# Nanobody substitutions against a MazG nucleotide pyrophosphohydrolase domain protein

The nanobody covered a helical surface of its target, a MazG nucleotide pyrophosphohydrolase domain protein, where aromatic side chains lay among many acidic residues and a few basic ones. All structures and outcomes here were predicted by computation, and none was measured experimentally.

Target sequence: MTAAPPPATNPSPVTLPPPGQDVSLRNVQDLIRSMFGEKDAARGPEATFLWFTEEVGELAGALRGGPKEELALEFADVLAWLATLANIAGVDLEEAVRAKYGGGCPRCGAAVCVCDPAKKP

Starting nanobody: QVQLVESGGGLVRTGGSLRLSCAASGSIGGKYLAKWYRQAPGLQREWIATILSNGGTIYASSVEGRFTGSRENEETVYLYLNNLEPEDTAVYYCEVELKHTRETYWGQGTQVTVSS

Predicted complex (target, then binder):
């Protein structure tokens, strides 16, 4: 018996916490998985990565100028596509961030990095 | 609502070539990717090609080197079928997925028949 649980066993849509409350990386991943998970899985990682890079380009354009509201929406789009990539790859972003950055700078360990600037990657 | 129409199918001899097209009946209105599938009688639908939003292509190993996908313009994609063999006989479908909505649309299919 090797059947995976079907994603449709949770029929209620995922929503974010109300305005004024924090939104976690896991909330974002759950929201995107609920909203688009089957479509994202069917599309696969190559086309999704391409769309993510296009979204990064749109953010770069918005950073050069334009209304602040559009810039904020481009950040949201980039985060949403990153969440899609993480979901396809089976990566929990909160765990990944904690593992890499939760103890301070990954190289020197300090909460405010004290690495030699000449050796920074 | 977008409707897709495949065309270009037909009867062809082994070793022949065809060009399939997938055209939207209305404006797609944004970035999209297209996929080509085929379904032979009694078999499951098989993915064969993806045409990315930038025009790049990805192929199933069963058709790589013989089939070539391309984009004509924002509403039309092609699949060039070369060196056809009887096992390529199938109904060929295109699917389009829109980037912003992630909605998918399917065509009705076009029959390709390869005779020996």
């Amino acid at each position: 018996m090797t059947a995976a649980p079907p994603p449709a066993t949770n029929p209620s849509p995922v929503t974010l916490p109300p305005p004024g409350q924090d939104v976690s990386l896991r909330n974002v991943q759950d929201l995107i998985r609920s909203m688009f998970g089957e479509k994202d899985a069917a599309r696969g990682p190559e086309a999704t990565f391409l769309w993510f890079t296009e979204e990064v380009g749109e953010l770069a354009g918005a950073l050069r100028g334009g209304p602040k509201e559009e810039l904020a929406l481009e950040f949201a789009d980039v985060l949403a596509w990153l969440a899609t990539l993480a979901n396809i790859a089976g990566v929990d972003l909160e765990e990944a961030v904690r593992a890499k950055y939760g103890g301070g700078c990954p190289r020197c360990g300090a909460a405010v990095c004290v690495c030699d600037p000449a050796k920074k990657p | 609502q977008v409707q897709l129409v495949e065309s270009g199918g037909g009867l062809v001899r082994t070793g022949g070539s065809l060009r399939l097209s997938c055209a939207a009946s209305g404006s797609i209105g944004g970035k999209y990717l297209a996929k080509w599938y085929r379904q032979a009688p009694g078999l499951q639908r098989e993915w064969i090609a993806t045409i990315l939003s930038n025009g790049g292509t990805i192929y199933a190993s069963s058709v790589e080197g013989r089939f070539t996908g391309s984009r004509e313009n924002e509403e039309t994609v092609y699949l060039y079928l070369n060196n056809l063999e009887p096992e390529d006989t199938a109904v060929y479908y295109c699917e389009v997925e829109l980037k912003h909505t992630r909605e998918t649309y399917w065509g009705q299919g076009t029959q390709v028949t390869v005779s020996s």

Numbering is sequential along each chain and follows no antibody scheme. Initially, CDR1 and CDR2 lay along target residues A42 to E54, while CDR3 met target W51 and reached toward F36, D40 and W81. Each step made substitutions in the working design, meaning the best nanobody so far.

Step 1. Following L98V in CDR3, predicted binding was reduced, and leucine was kept. L98 had only grazed target W51, and the variant could not be placed reliably. So marginal a contact did not explain the loss.

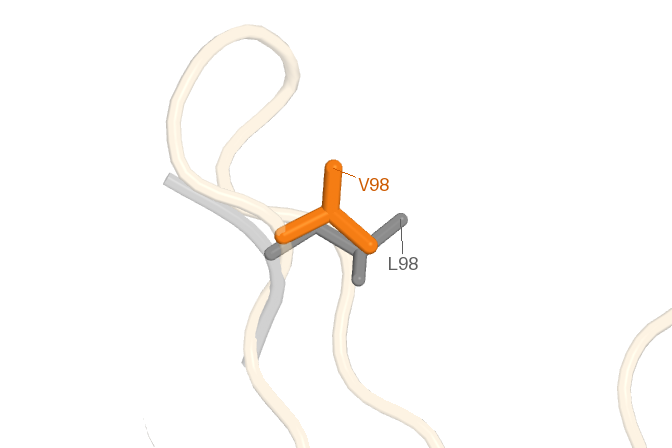
L98V, with no target residue near enough to draw; close-ups show old side chains in gray, new ones in orange and target residues in blue. Only one of the repeated predictions is pictured each time, with dashes for its possible hydrogen bonds; the description keeps to bonds found in a majority of the models.

Step 2. As a variant of the working design, K35D with I58H was a weaker predicted binder and was dropped. K35 in CDR1 had hydrogen-bonded to the backbone of target A42, and I58 in CDR2 had rested against target E46. No dependable arrangement emerged, and neither substitution could be blamed separately.

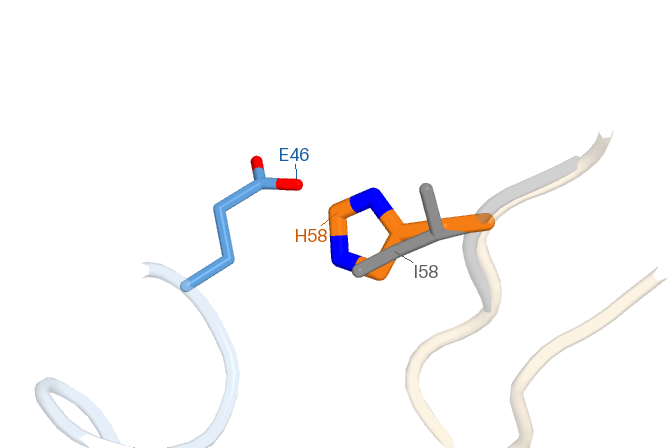
I58H near target E46, with the variant overlaid on the earlier pose.

Step 3. L33Q in CDR1 seemed to help predicted binding greatly and was adopted. Leucine had lain against target R43 and W51. Glutamine stayed against W51 and hydrogen-bonded to it and to target E54, suggesting that this spot suited an amide able to both accept and donate hydrogen bonds. Nearby, binder K31 traded contact with target E54 for a salt bridge to E58, and binder S53 and N54 gained backbone hydrogen bonds to E54. Binder K35 lost its bond to target A42.

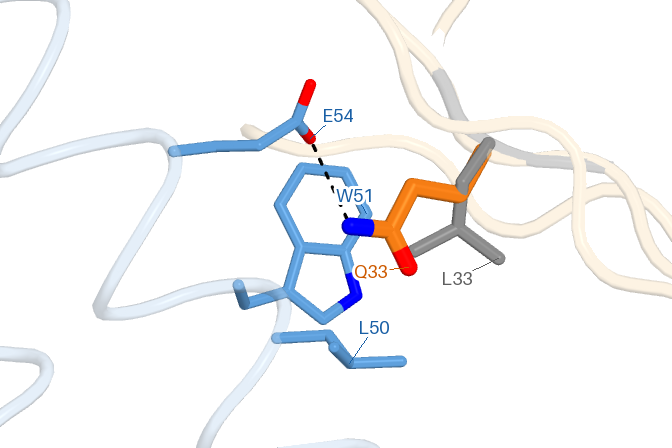
L33Q beside target L50, W51 and E54, with the old binder overlaid on the new pose.

Step 4. L52R with R102P rendered the binder much less potent in the predictions, with no credible complex, and both were discarded. L52 in CDR2 had touched target L50 and E54. R102 in CDR3 had nestled against target F36, K39 and W81, forming a salt bridge with D40 and a hydrogen bond with T84. Proline could supply neither bond, though its share of the loss was not isolated.

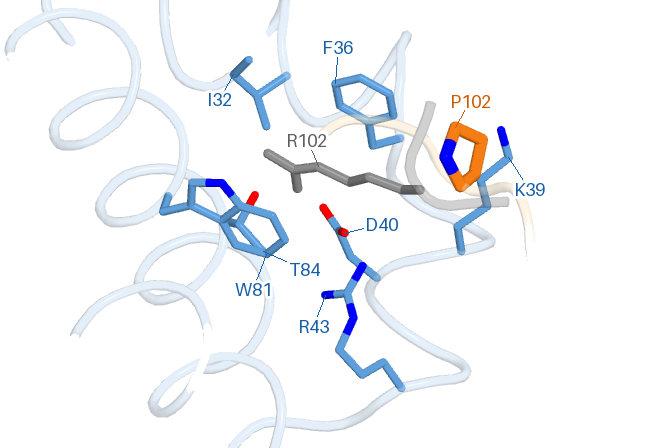
R102P overlaid on the earlier pose, near target F36, D40, W81 and T84.

Step 5. Following Q33V and S53R, modelled binding was sharply reduced, and neither was kept. The pair removed the glutamine's hydrogen bonds to target W51 and E54 and the CDR2 serine's hydroxyl bond to E54. Either loss may have mattered, but the variant's placement was too uncertain to tell.

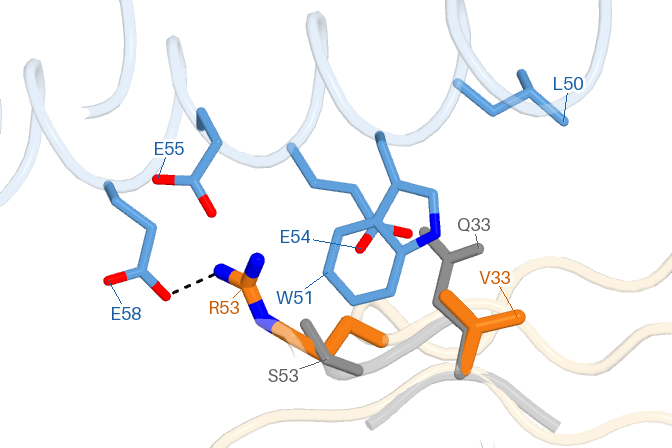
S53R and Q33V near target W51, E54, E55 and E58.

Step 6. The variant carrying K35E and L98Y was a weaker computed binder and was set aside. Position 35 went from skimming target R43 and A47 to skimming A47 and L50, while position 98 remained at the fringe of target W51. These faint contacts offered no explanation.

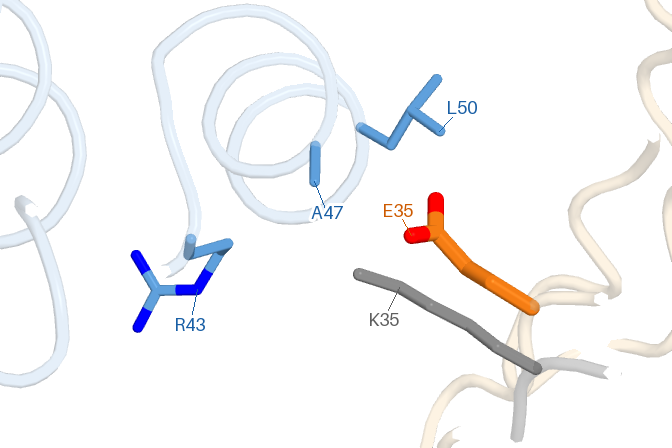
K35E near target R43, A47 and L50.

Step 7. Q33L with R102I appeared to hurt predicted binding severely and was rejected. Hydrocarbon side chains replaced both the amide that bonded to target W51 and E54 and the arginine that bonded to target D40 and T84. The variant had no reliable pose.

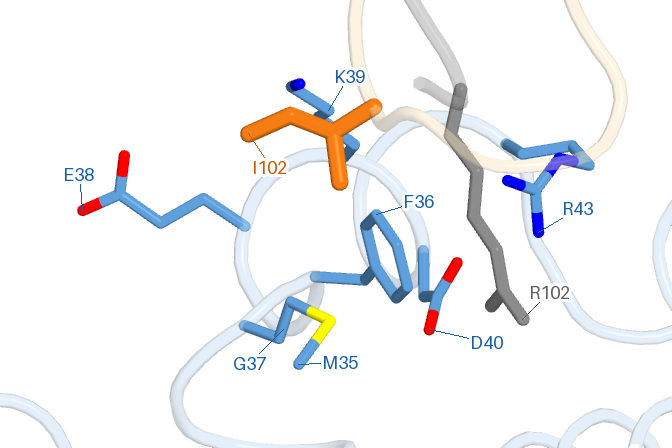
R102I overlaid on the earlier pose, near target F36, K39, D40 and R43.

Step 8. R102I alone made the expected binding far weaker, again without a trustworthy complex, so arginine stayed. A short, branched hydrophobe apparently could not replace arginine's reach and its bonds to target D40 and T84, even though it removed a positive charge from beside target R43.

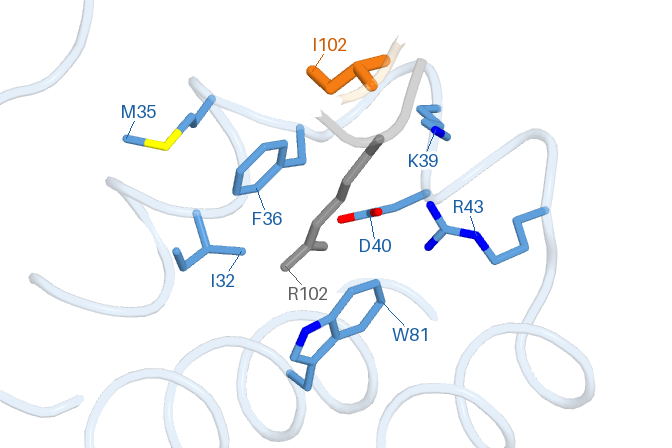
R102I among target F36, K39, D40, R43 and W81.

Step 9. Following N54R and I58H in CDR2, predicted binding was enhanced, and both entered the working design. Binder R54 kept the backbone hydrogen bond to target E54 and added a salt bridge to target E58. Binder H58 leaned on target L50 as isoleucine had, now joined by binder T50. The new charge pair was a plausible cause, but the substitutions were not separated.

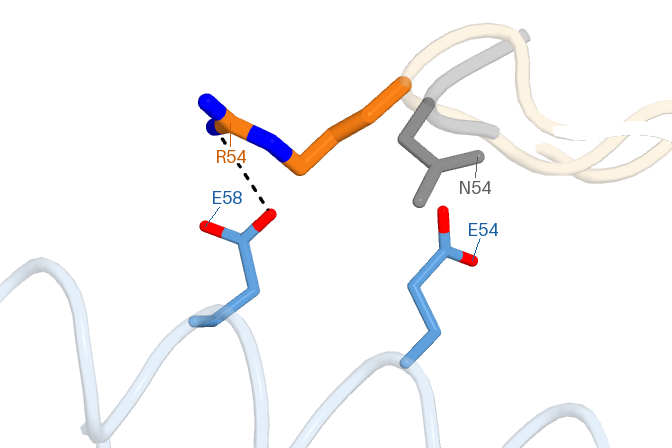
N54R beside target E54 and E58.

Step 10. As a variant of the working design, E97N in CDR3 was a weaker predicted binder and was not retained. Glutamate had lain against target R43 and W51, forming a salt bridge with the former and a hydrogen bond with the latter. Asparagine hydrogen-bonded to both, but the shorter, neutral group probably could not make up for the lost charge pairing and packing.

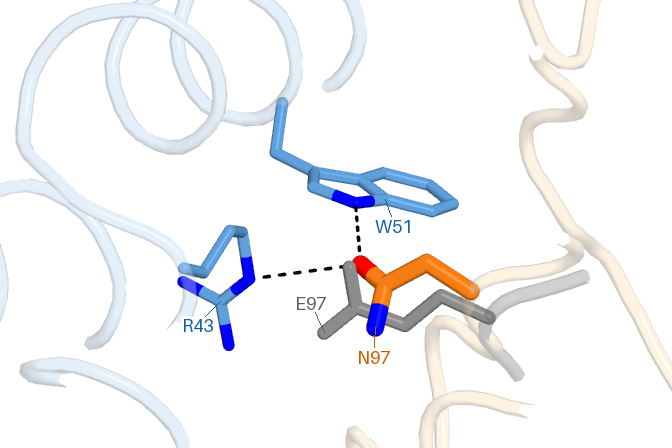
E97N beside target R43 and W51.

Step 11. L52I with R102I looked very damaging to modelled binding and was dropped. Binder L52 had by then only brushed target L50 and E54. The variant could not be positioned with confidence, and losing the arginine's hold around target D40, already costly by itself, may have been enough to account for that.

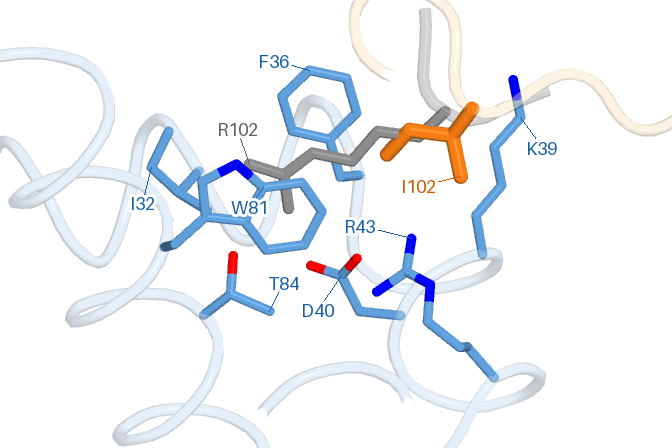
R102I near target F36, D40, W81 and T84.

Step 12. Q33L with E103A rendered the binder far less potent in the model, and neither was kept. Leucine still met target W51 but lacked the hydrogen bonds to W51 and E54. Alanine in CDR3 gave up a salt bridge to target K39, and binder R54 lost its bridge to target E58. The cost may have been spread across these polar contacts.

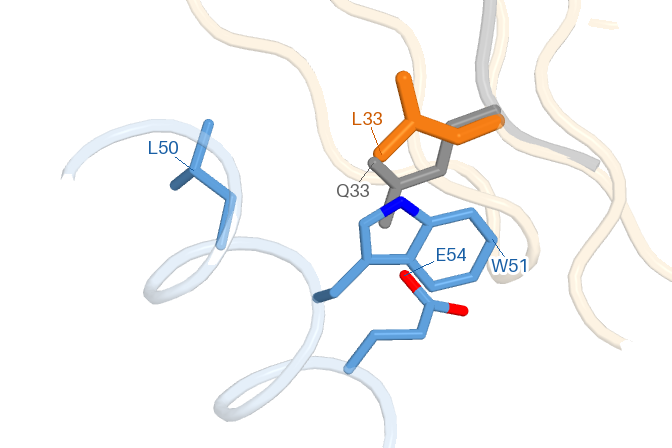
Q33L beside target L50, W51 and E54.

Step 13. Following K99L in CDR3, computed binding fell steeply, so lysine remained. It had run along target W51 and E55 and formed salt bridges with E55 and D77. Leucine preserved the packing and also reached target W81, which suggested that added nonpolar contact could not replace a positive charge in this acidic patch.

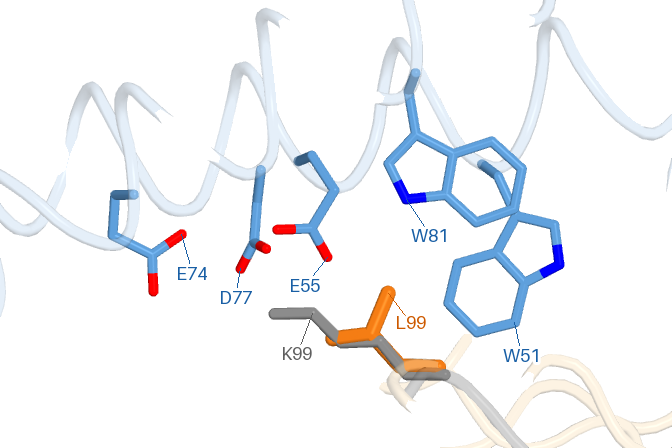
K99L among target W51, E55, E74, D77 and W81.

Step 14. The variant with S53Y and E103D was a stronger predicted binder and became the working design. Tyrosine lost serine's side-chain bond to target E54 but kept the backbone one, spread across target W51, E54, E55 and E58, and hydrogen-bonded to E55. Binder D103 preserved the salt bridge to target K39, and binder L52 regained contact with E54. The ring's broader coverage may have helped, although it was not tried alone.

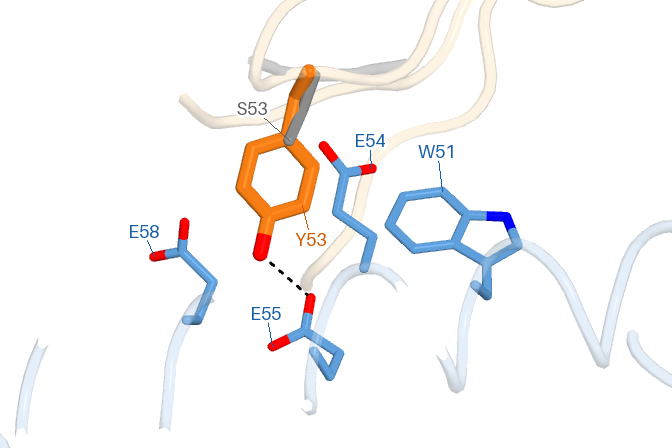
S53Y beside target W51, E54, E55 and E58.

Step 15. T101I with D103G, both in CDR3, seemed to hurt predicted binding and was discarded. Isoleucine maintained threonine's backbone hydrogen bond to target K39, whereas glycine lost the salt bridge to that lysine. Binder Y53 also drew away from target W51 and E54, so the loss could have arisen in either place.

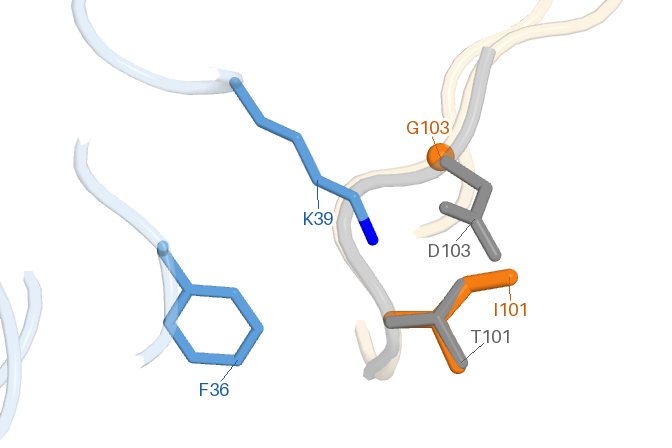
T101I and D103G near target F36 and K39.

Step 16. L52K made the expected binding much weaker, and leucine stayed. L52 had sat against target E54, yet offering that acid a positive partner gave no convincing complex. Lysine may have fitted poorly where a compact nonpolar side chain had been, but the contacts did not settle the cause.

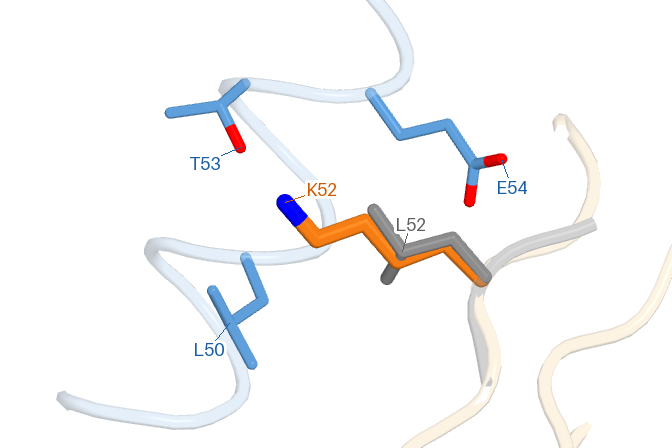
L52K overlaid on the earlier pose, near target L50, T53 and E54.

Step 17. Following Q33F and Y53S, modelled binding was greatly reduced, and both were rejected. Phenylalanine pressed against target L50, W51 and E54 without glutamine's hydrogen bonds. Serine recovered its bond to E54 but surrendered tyrosine's wide contact and its bond to target E55. Extra bulk at position 33 apparently did not offset these losses.

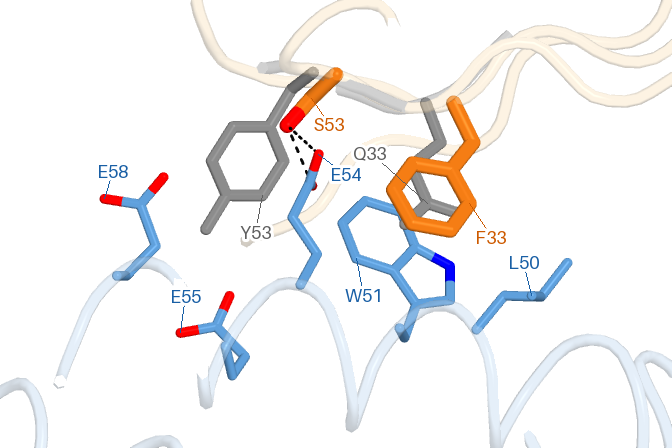
Y53S and Q33F near target L50, W51, E54 and E55.

Step 18. As a variant of the working design, Y53K with R102K was a weaker computed binder and was dropped. K102 reproduced the kinds of contact that arginine had made. K53 formed salt bridges with target E55 and E58, but binder K31 and R54 lost theirs to E58, perhaps because the positive side chains competed for the same acid.

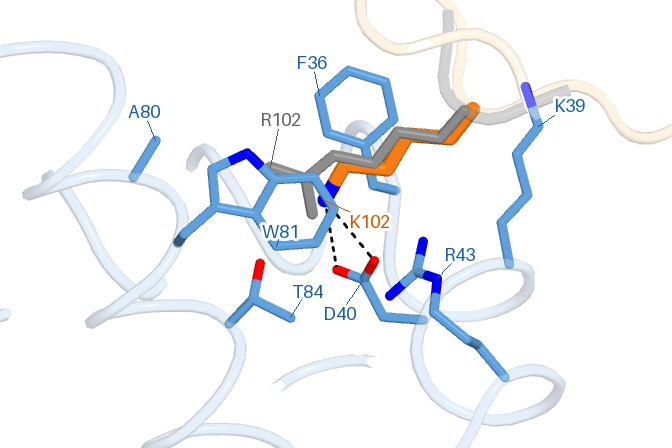
R102K among target F36, K39, D40, W81 and T84.

Step 19. E97D with D103I appeared to harm predicted binding greatly and was not adopted. Aspartate kept the charge but seemed too short, losing the salt bridge to target R43 and the hydrogen bond to W51. Isoleucine forfeited the bridge to target K39, and binder Y53 lost its hold on target E55. The individual effects were not separated.

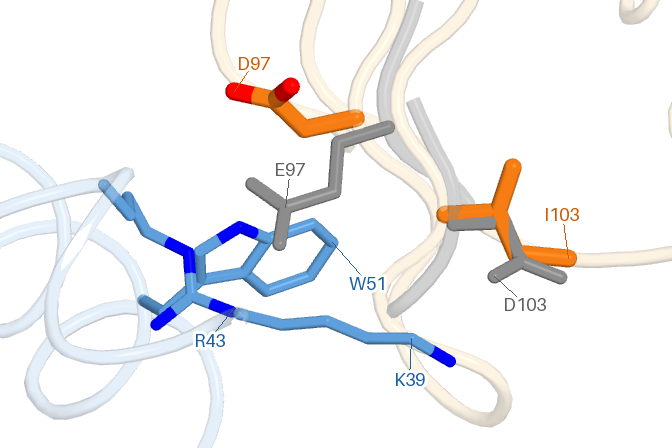
E97D and D103I near target K39, R43 and W51.

The best design was the one from step 14, carrying L33Q, S53Y, N54R, I58H and E103D. Its interface was modelled with confidence, and it was predicted to bind far better than the starting nanobody.

Final nanobody: QVQLVESGGGLVRTGGSLRLSCAASGSIGGKYQAKWYRQAPGLQREWIATILYRGGTHYASSVEGRFTGSRENEETVYLYLNNLEPEDTAVYYCEVELKHTRDTYWGQGTQVTVSS

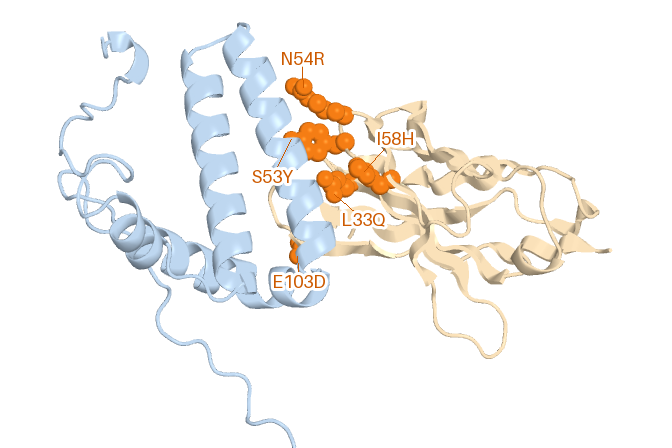
The final complex, with the target pale blue, the binder pale orange and side chains that differ from the start as orange spheres.

Overall, the predictions favored side chains that combined packing with a matched polar group. Around target W51 and E54, they preferred glutamine at binder position 33. In CDR2 they favored tyrosine at 53 across target W51 and E55 and arginine at 54 facing target E58, although each arrived with a second substitution. In CDR3 they favored glutamate at 97 for target R43, lysine at 99 for target E55 and D77, and a long basic side chain at 102 for target D40 and the neighboring aromatic rings. An acid at 103 for target K39 was supported only by paired substitutions.

The predictions disfavored hydrophobic replacements at binder positions 33, 99 and 102, shorter side chains at 97, and lysine at 52. Added positive charge seemed useful only where it found an acidic partner on the target without displacing existing salt bridges.